The target is a metal-binding protein from Rhodobacterales.

Target sequence: MTKTIDHCILICATCKGTGDANRMRAALAARVSKRFALRAVECMAGCDRPISVGLQGPGKTQYLFGEIETEADIEAISVFAQQYLTNETGWSKASDRPKELRNKTLARLPAPRSEGKL

Starting minibinder: GPPLTEDDQFDKNNKILAPPYEKIEELAKTLSKKEVMDFVRKNYKKKSKLEQTMLLFYVIAIFELQ

Backbone model:
Amino acid sequence: MTKTIDHCILICATCKGTGDANRMRAALAARVSKRFALRAVECMAGCDRPISVGLQGPGKTQYLFGEIETEADIEAISVFAQQYLTNETGWSKASDRPKELRNKTLARLPAPRSEGKL
Amino acid sequence: GPPLTEDDQFDKNNKILAPPYEKIEELAKTLSKKEVMDFVRKNYKKKSKLEQTMLLFYVIAIFELQ
């Protein structure tokens, strides 16, 4: 009866340094489901709009947000993370998400293709 | 001009973006994360900033999802 970590939140550690990324990771860890692994990762080319935060799940649309800085932004990520967790495909229309993220979406990507075509 | 909607993958000239994700997947089979990131930075520096971001995030997704 082990709870599975099957989603990931990625936090850019390059643009603002590892200290800021670890602070963001800790703040999100206090707010999001434990099904999310929280990882500080190297630059995702969003350095002109720091801090970048990515969300990933199995077979789900991937999201990358930028300009995640304030407590309101962090709360918005946590609300979106819960929506994302319960959304089978990961896709949602912009009006269903927290308004703070509407103009902060850097990219939306398809689920990564696996070698086994999962 | 106004920003593109978050549901669209367009550059600032409103053209549909089709990043070469298949090339990234091919390289990731034999190269390290650093090597693939370096490849993207060297070979796609003339692409739009949005497309470069999409490619680099895709590289990270491949290696971090395990």

Nothing here is measured in a lab: the structures and the verdict on each mutation are computed predictions.

## Step 1

Variant p.Phe57Tyr: predicted tighter than the starting binder, which has no reliable pose. In binder helix 3, Tyr57 rests against target Gly54, Gln56, Leu64 and Leu109, and hydrogen-bonds to Gln56 and the Leu55 and Tyr63 backbone. The added hydroxyl plausibly anchors the ring on these strands. This becomes the incumbent.

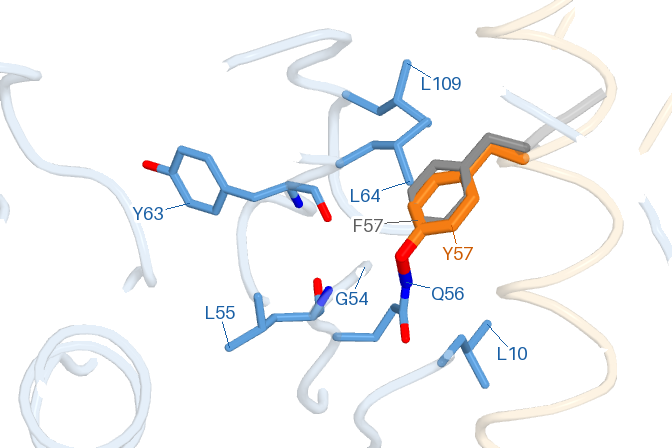
p.Phe57Tyr, old side chain gray and new orange, with target residues including Leu55, Gln56 and Tyr63 in blue. Here and below, any dashes link polar atoms that lie close in one sampled model; only those that persist from model to model count as bonds in the text.

## Step 2

Predicted binding after p.Ile62Glu is worse than the incumbent's. Ile62 in helix 3 only grazes target Pro112, and with glutamate the binder cannot be placed reliably. A charge may be unwelcome at this hydrophobic position. The incumbent stays.

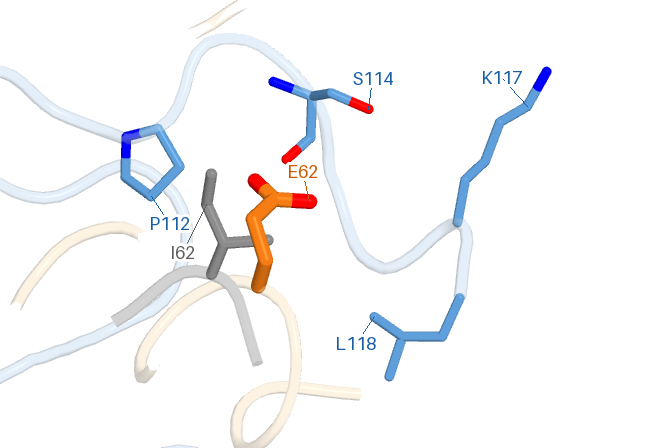
p.Ile62Glu near target Pro112, Lys117 and Leu118.

## Step 3

Change: p.Tyr57Trp/p.Ile60Val. Computed verdict: strongly stabilizing for binding. Trp57 extends the ring's contacts to target Leu10 and Ala107, trading tyrosine's hydrogen bonds for one to the Gln62 backbone. Binder residue 60 shifts from target Val41 and Cys43 to Met44. The larger indole probably fills this hydrophobic surface better, though neither mutation is isolated. Both carry forward.

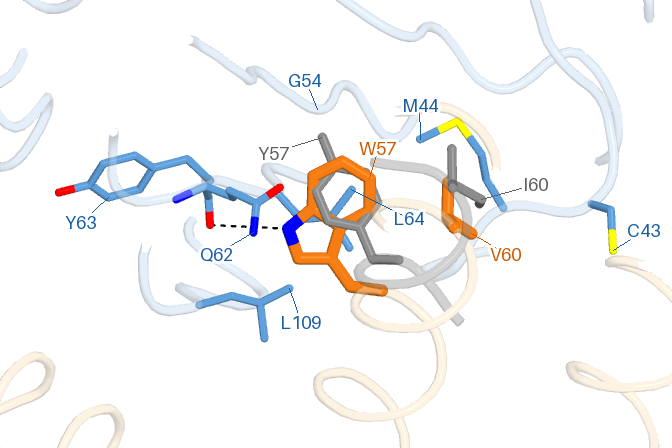
p.Tyr57Trp/p.Ile60Val with target Met44, Gln62, Tyr63 and Leu109.

## Step 4

Re p.Leu50Gln/p.Glu64Ala: expected to bind far more loosely than the incumbent. In helix 3, Leu50 initially brushes target Leu106, while Glu64 meets target Leu10 and Arg39. The variant has no dependable pose, so its contacts offer no explanation. The pair is dropped.

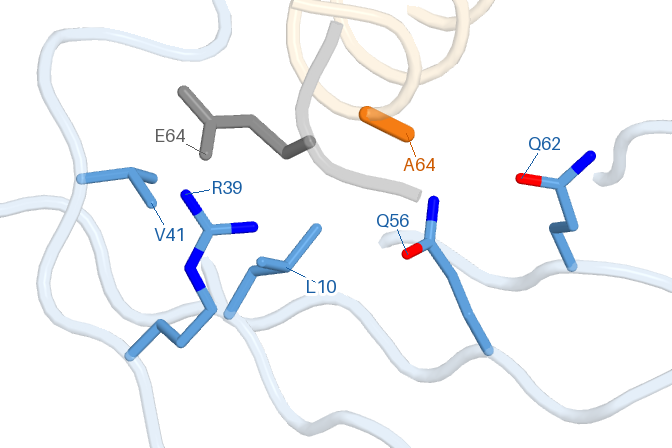
p.Glu64Ala near target Leu10, Arg39 and Val41.

## Step 5

Variant p.Phe63Lys/p.Glu64Ala: predicted looser than the incumbent. Binder position 63 has no persistent target contact in either form. Ala64 loses target Leu10 and scarcely reaches Arg39, while binder Asp7 and Asn14 also lose contacts. Neither mutation can be singled out, and the incumbent stays.

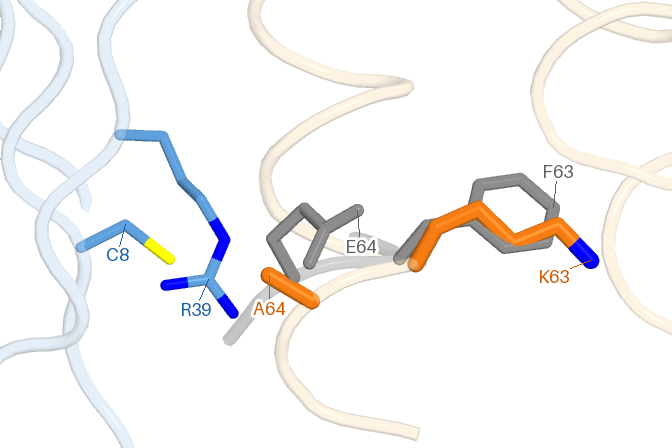
p.Phe63Lys/p.Glu64Ala near target Cys8 and Arg39, with the old binder overlaid on the new pose.

## Step 6

Modelled binding after p.Leu50Glu/p.Glu64Tyr/p.Leu65Arg is worse than the incumbent's. Glu50 loses a faint contact with target Leu106, while Tyr64 covers target Leu10, Arg39 and Val41. Arg65 only skims target Gln56 and Pro112, where leucine sits snugly. Lost hydrophobic packing may outweigh the ring's gains. None is kept.

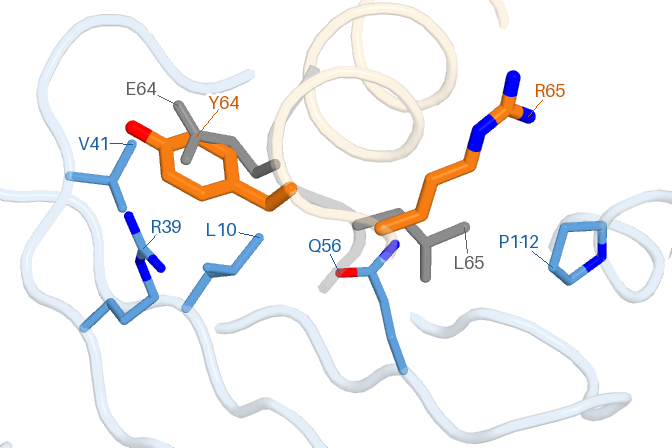
p.Glu64Tyr/p.Leu65Arg with target Leu10, Arg39, Gln56 and Pro112.

## Step 7

Change: p.Pro20Ala. Computed verdict: stabilizing for binding. Neither residue steadily touches the target, but binder Trp57 gains packing with target Gln62, and binder Glu64 with target Val41. Removing a proline may regularize helix 1 and help indirectly. Ala20 joins the incumbent.

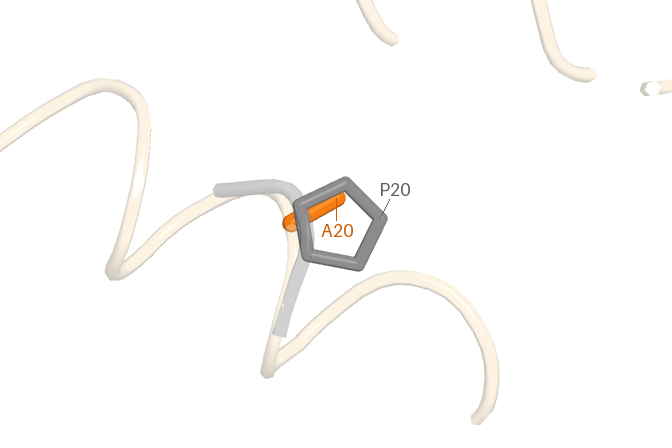
p.Pro20Ala, with no target residue near enough to draw.

## Step 8

Re p.Asp7Glu/p.Met37His/p.Glu64Leu: expected to bind far more loosely than the incumbent. Glu7 in helix 1 keeps the salt bridge to target Arg108 and adds Arg97. However, His37 in helix 2 gives up methionine's hold on target Cys43 and Met44, and Leu64 cannot pair with the charge of target Arg39. Binder Trp57 also loses its hydrogen bond. The set is dropped.

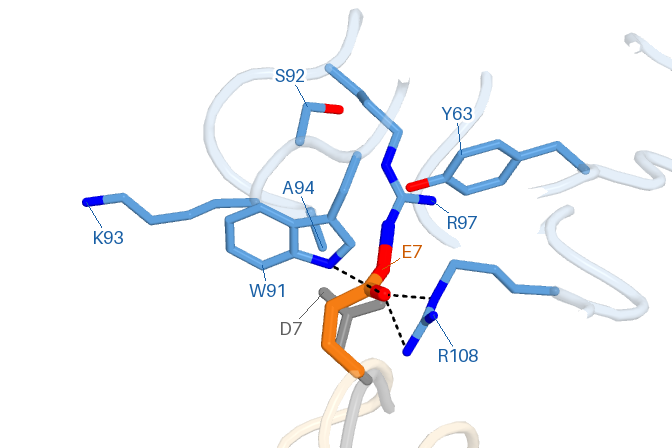
p.Asp7Glu with target Trp91, Arg97 and Arg108.

## Step 9

Variant p.Glu22Leu/p.Leu50Gln/p.Glu64Ala: predicted tighter than the incumbent. Binder positions 22 and 50 still just graze target Arg113 and Leu106, respectively. Ala64 keeps target Leu10, loses Val41 and replaces the Arg39 salt bridge with a backbone hydrogen bond. These contacts do not explain the gain. The contrast with step 4 suggests that context matters, since Ala20 and Leu22 are now present. All three mutations carry forward.

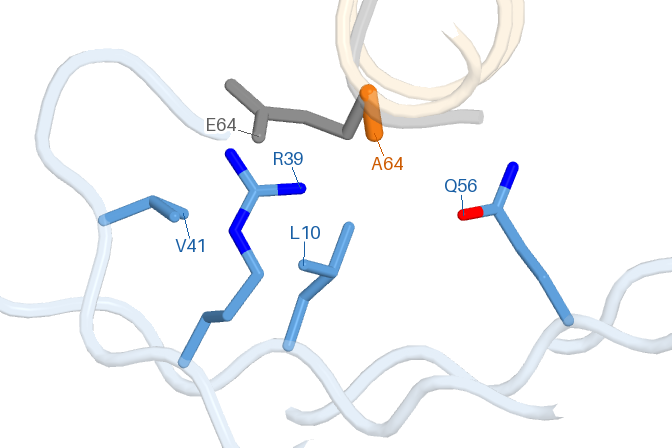
p.Glu64Ala beside target Leu10, Arg39, Val41 and Gln56.

## Step 10

Predicted binding after p.Asn14Val/p.Glu25Tyr/p.Leu56Phe is much worse than the incumbent's. In helix 1, Val14 still touches target Pro110 but lacks asparagine's hydrogen bond to the Arg108 backbone, and Tyr25 forfeits the salt bridge with target Arg113. Phe56, like leucine, contacts target Ala45. The polar losses are plausible causes. The incumbent stays.

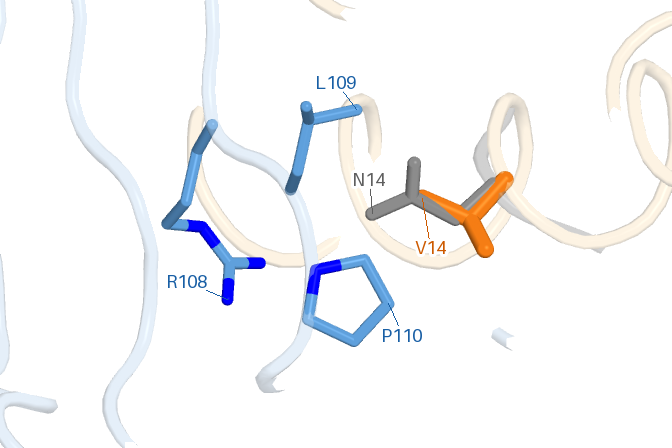
p.Asn14Val with target Arg108, Leu109 and Pro110.

## Step 11

Change: p.Asn14Asp. Computed verdict: strongly destabilizing for binding. Asp14 gains a salt bridge with target Arg108 but loses the bond to its backbone and the Pro110 contact. Binder Asp7 also releases target Trp91. A carboxylate cannot donate a hydrogen bond as the amide does, and charge pairing apparently fails to compensate. Asn14 stays.

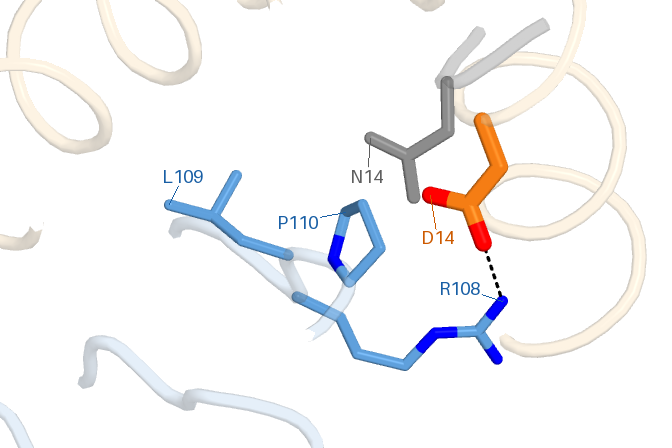
p.Asn14Asp beside target Arg108, Leu109 and Pro110.

## Step 12

Re p.Gln9Ile/p.Trp57Phe: expected to bind more loosely than the incumbent. Binder position 9 makes no lasting target contact either way. Phe57 retains much of tryptophan's footprint but loses target Leu10, Gln56 and the Gln62 backbone bond, so the smaller ring, lacking an NH, is the likelier cause. Neither is kept.

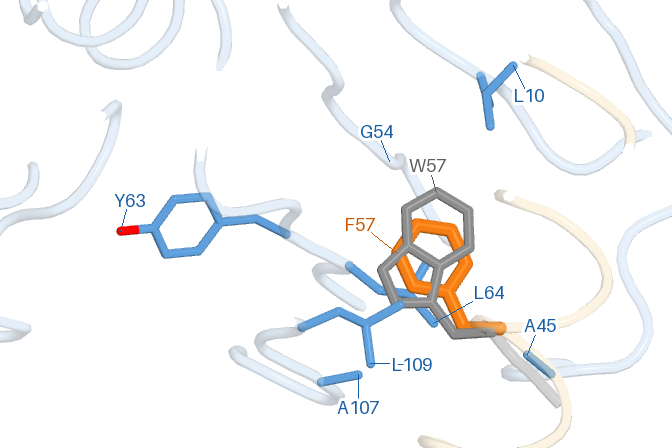
p.Trp57Phe among target Leu10, Tyr63, Leu64 and Leu109.

## Step 13

Variant p.Glu6Asp/p.Val60Trp: predicted far looser than the incumbent. The shorter Asp6 loses the salt bridge to target Arg97. Trp60 spreads beyond target Met44 to Leu10, Val41 and Cys43, but binder Lys33 loses its bond to the target Glu42 backbone, and binder Asp7 leaves target Trp91. The added bulk may shift the binder. Both are dropped.

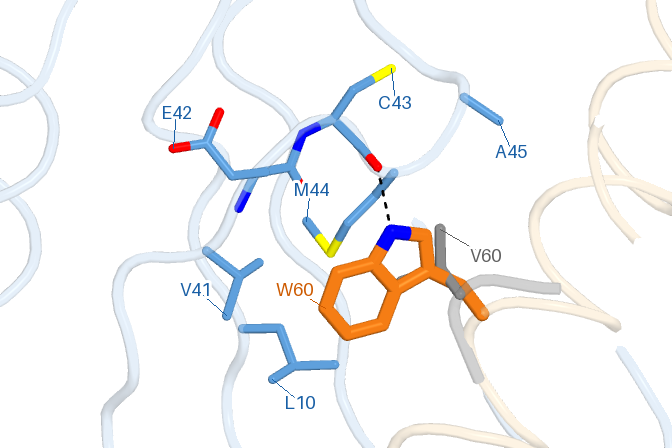
p.Val60Trp with target Leu10, Val41, Cys43 and Met44.

## Step 14

Modelled binding after p.Asn14Gln/p.Leu65Ala is worse than the incumbent's. Gln14 keeps target Pro110 but misses the Arg108 backbone, perhaps because its amide extends too far. Ala65 touches target Leu118 in place of Pro112. Either change could contribute, and the incumbent stays.

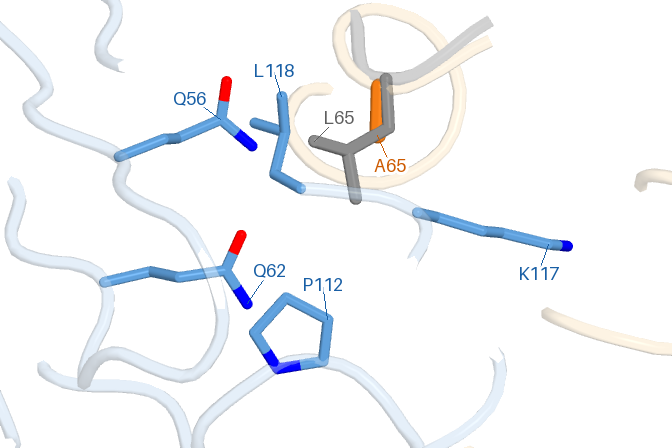
p.Leu65Ala near target Gln56, Pro112 and Leu118.

## Step 15

Change: p.Asp11Tyr. Computed verdict: about neutral for binding. The salt bridge from helix 1 to target Arg108 at this position gives way to a glancing contact. It may be dispensable because binder Asp7 also pairs with that arginine. Asp11 stays.

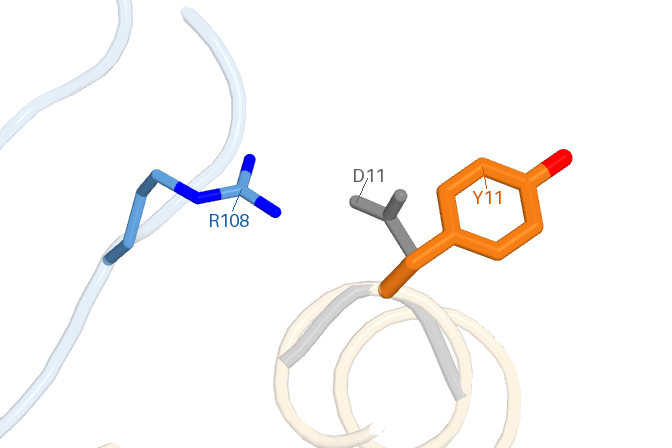
p.Asp11Tyr beside target Arg108.

## Step 16

Re p.Met37Tyr/p.Thr53Phe: expected to bind far more loosely than the incumbent. Tyr37 hydrogen-bonds to the target Met44 backbone but loses Cys43. Phe53 in helix 3 adds target Ala45 and Leu64 to threonine's Leu106 contact. Meanwhile, binder Asp7 and Asn14 lose target Trp91 and Pro110, suggesting that the extra bulk displaces helix 1. Neither is kept.

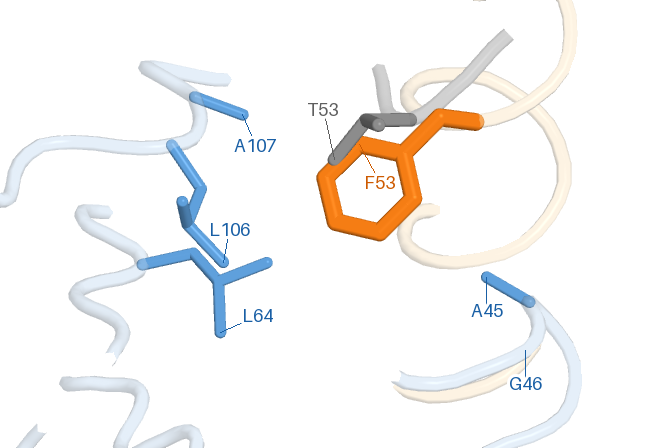
p.Thr53Phe with target Ala45, Leu64 and Leu106.

## Step 17

Variant p.Trp57Val/p.Ala61Thr: predicted far looser than the incumbent. Val57 reaches only target Met44, Leu64 and Leu109, surrendering most of the indole's contacts. Thr61 keeps its backbone bond to target Gln56 and adds packing and a hydrogen bond with Gln62, apparently too little to replace the ring. The incumbent stays.

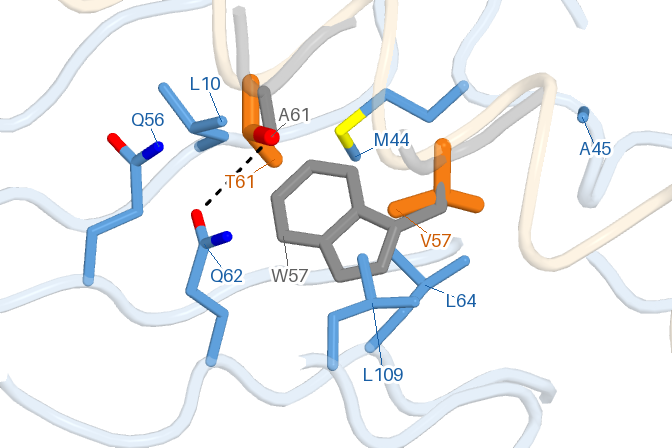
p.Trp57Val/p.Ala61Thr with target Met44, Gln56, Gln62 and Leu64.

## Final design

The best design is the step 9 variant, predicted to bind far better than the start. It carries p.Pro20Ala/p.Glu22Leu/p.Leu50Gln/p.Phe57Trp/p.Ile60Val/p.Glu64Ala.

Final sequence: GPPLTEDDQFDKNNKILAPAYLKIEELAKTLSKKEVMDFVRKNYKKKSKQEQTMLLWYVVAIFALQ

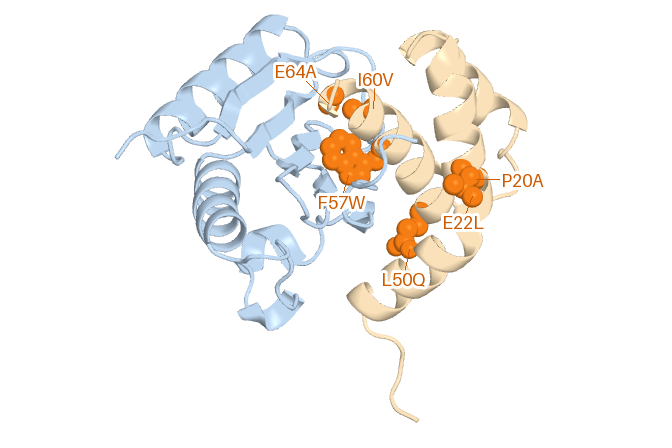
The final complex, target pale blue and binder pale orange, with side chains that differ from the start as orange spheres.

The predictions favor a large aromatic with a hydrogen-bond donor at binder position 57, tryptophan in the best variants, lying across the target's hydrophobic strands. In helix 1 they favor Asn14, whose short amide reaches the target Arg108 backbone, and alanine over proline at 20. Binder Glu6, Asp7 and Glu25 pair with target Arg97, Arg108 and Arg113, while the acid at 11 appears optional.

Around this center, the favored designs keep binder Met37 and Val60 against the target's Met44 loop, a compact Thr53, and Leu65 against target Pro112, although this evidence comes from combined mutations. Binder positions 50 and 64 appear to depend on context. The predictions disfavor acids at 14 or 62, variants that shrink 57, and combinations placing bulky aromatics at 37, 53 or 60, even where these add local contacts.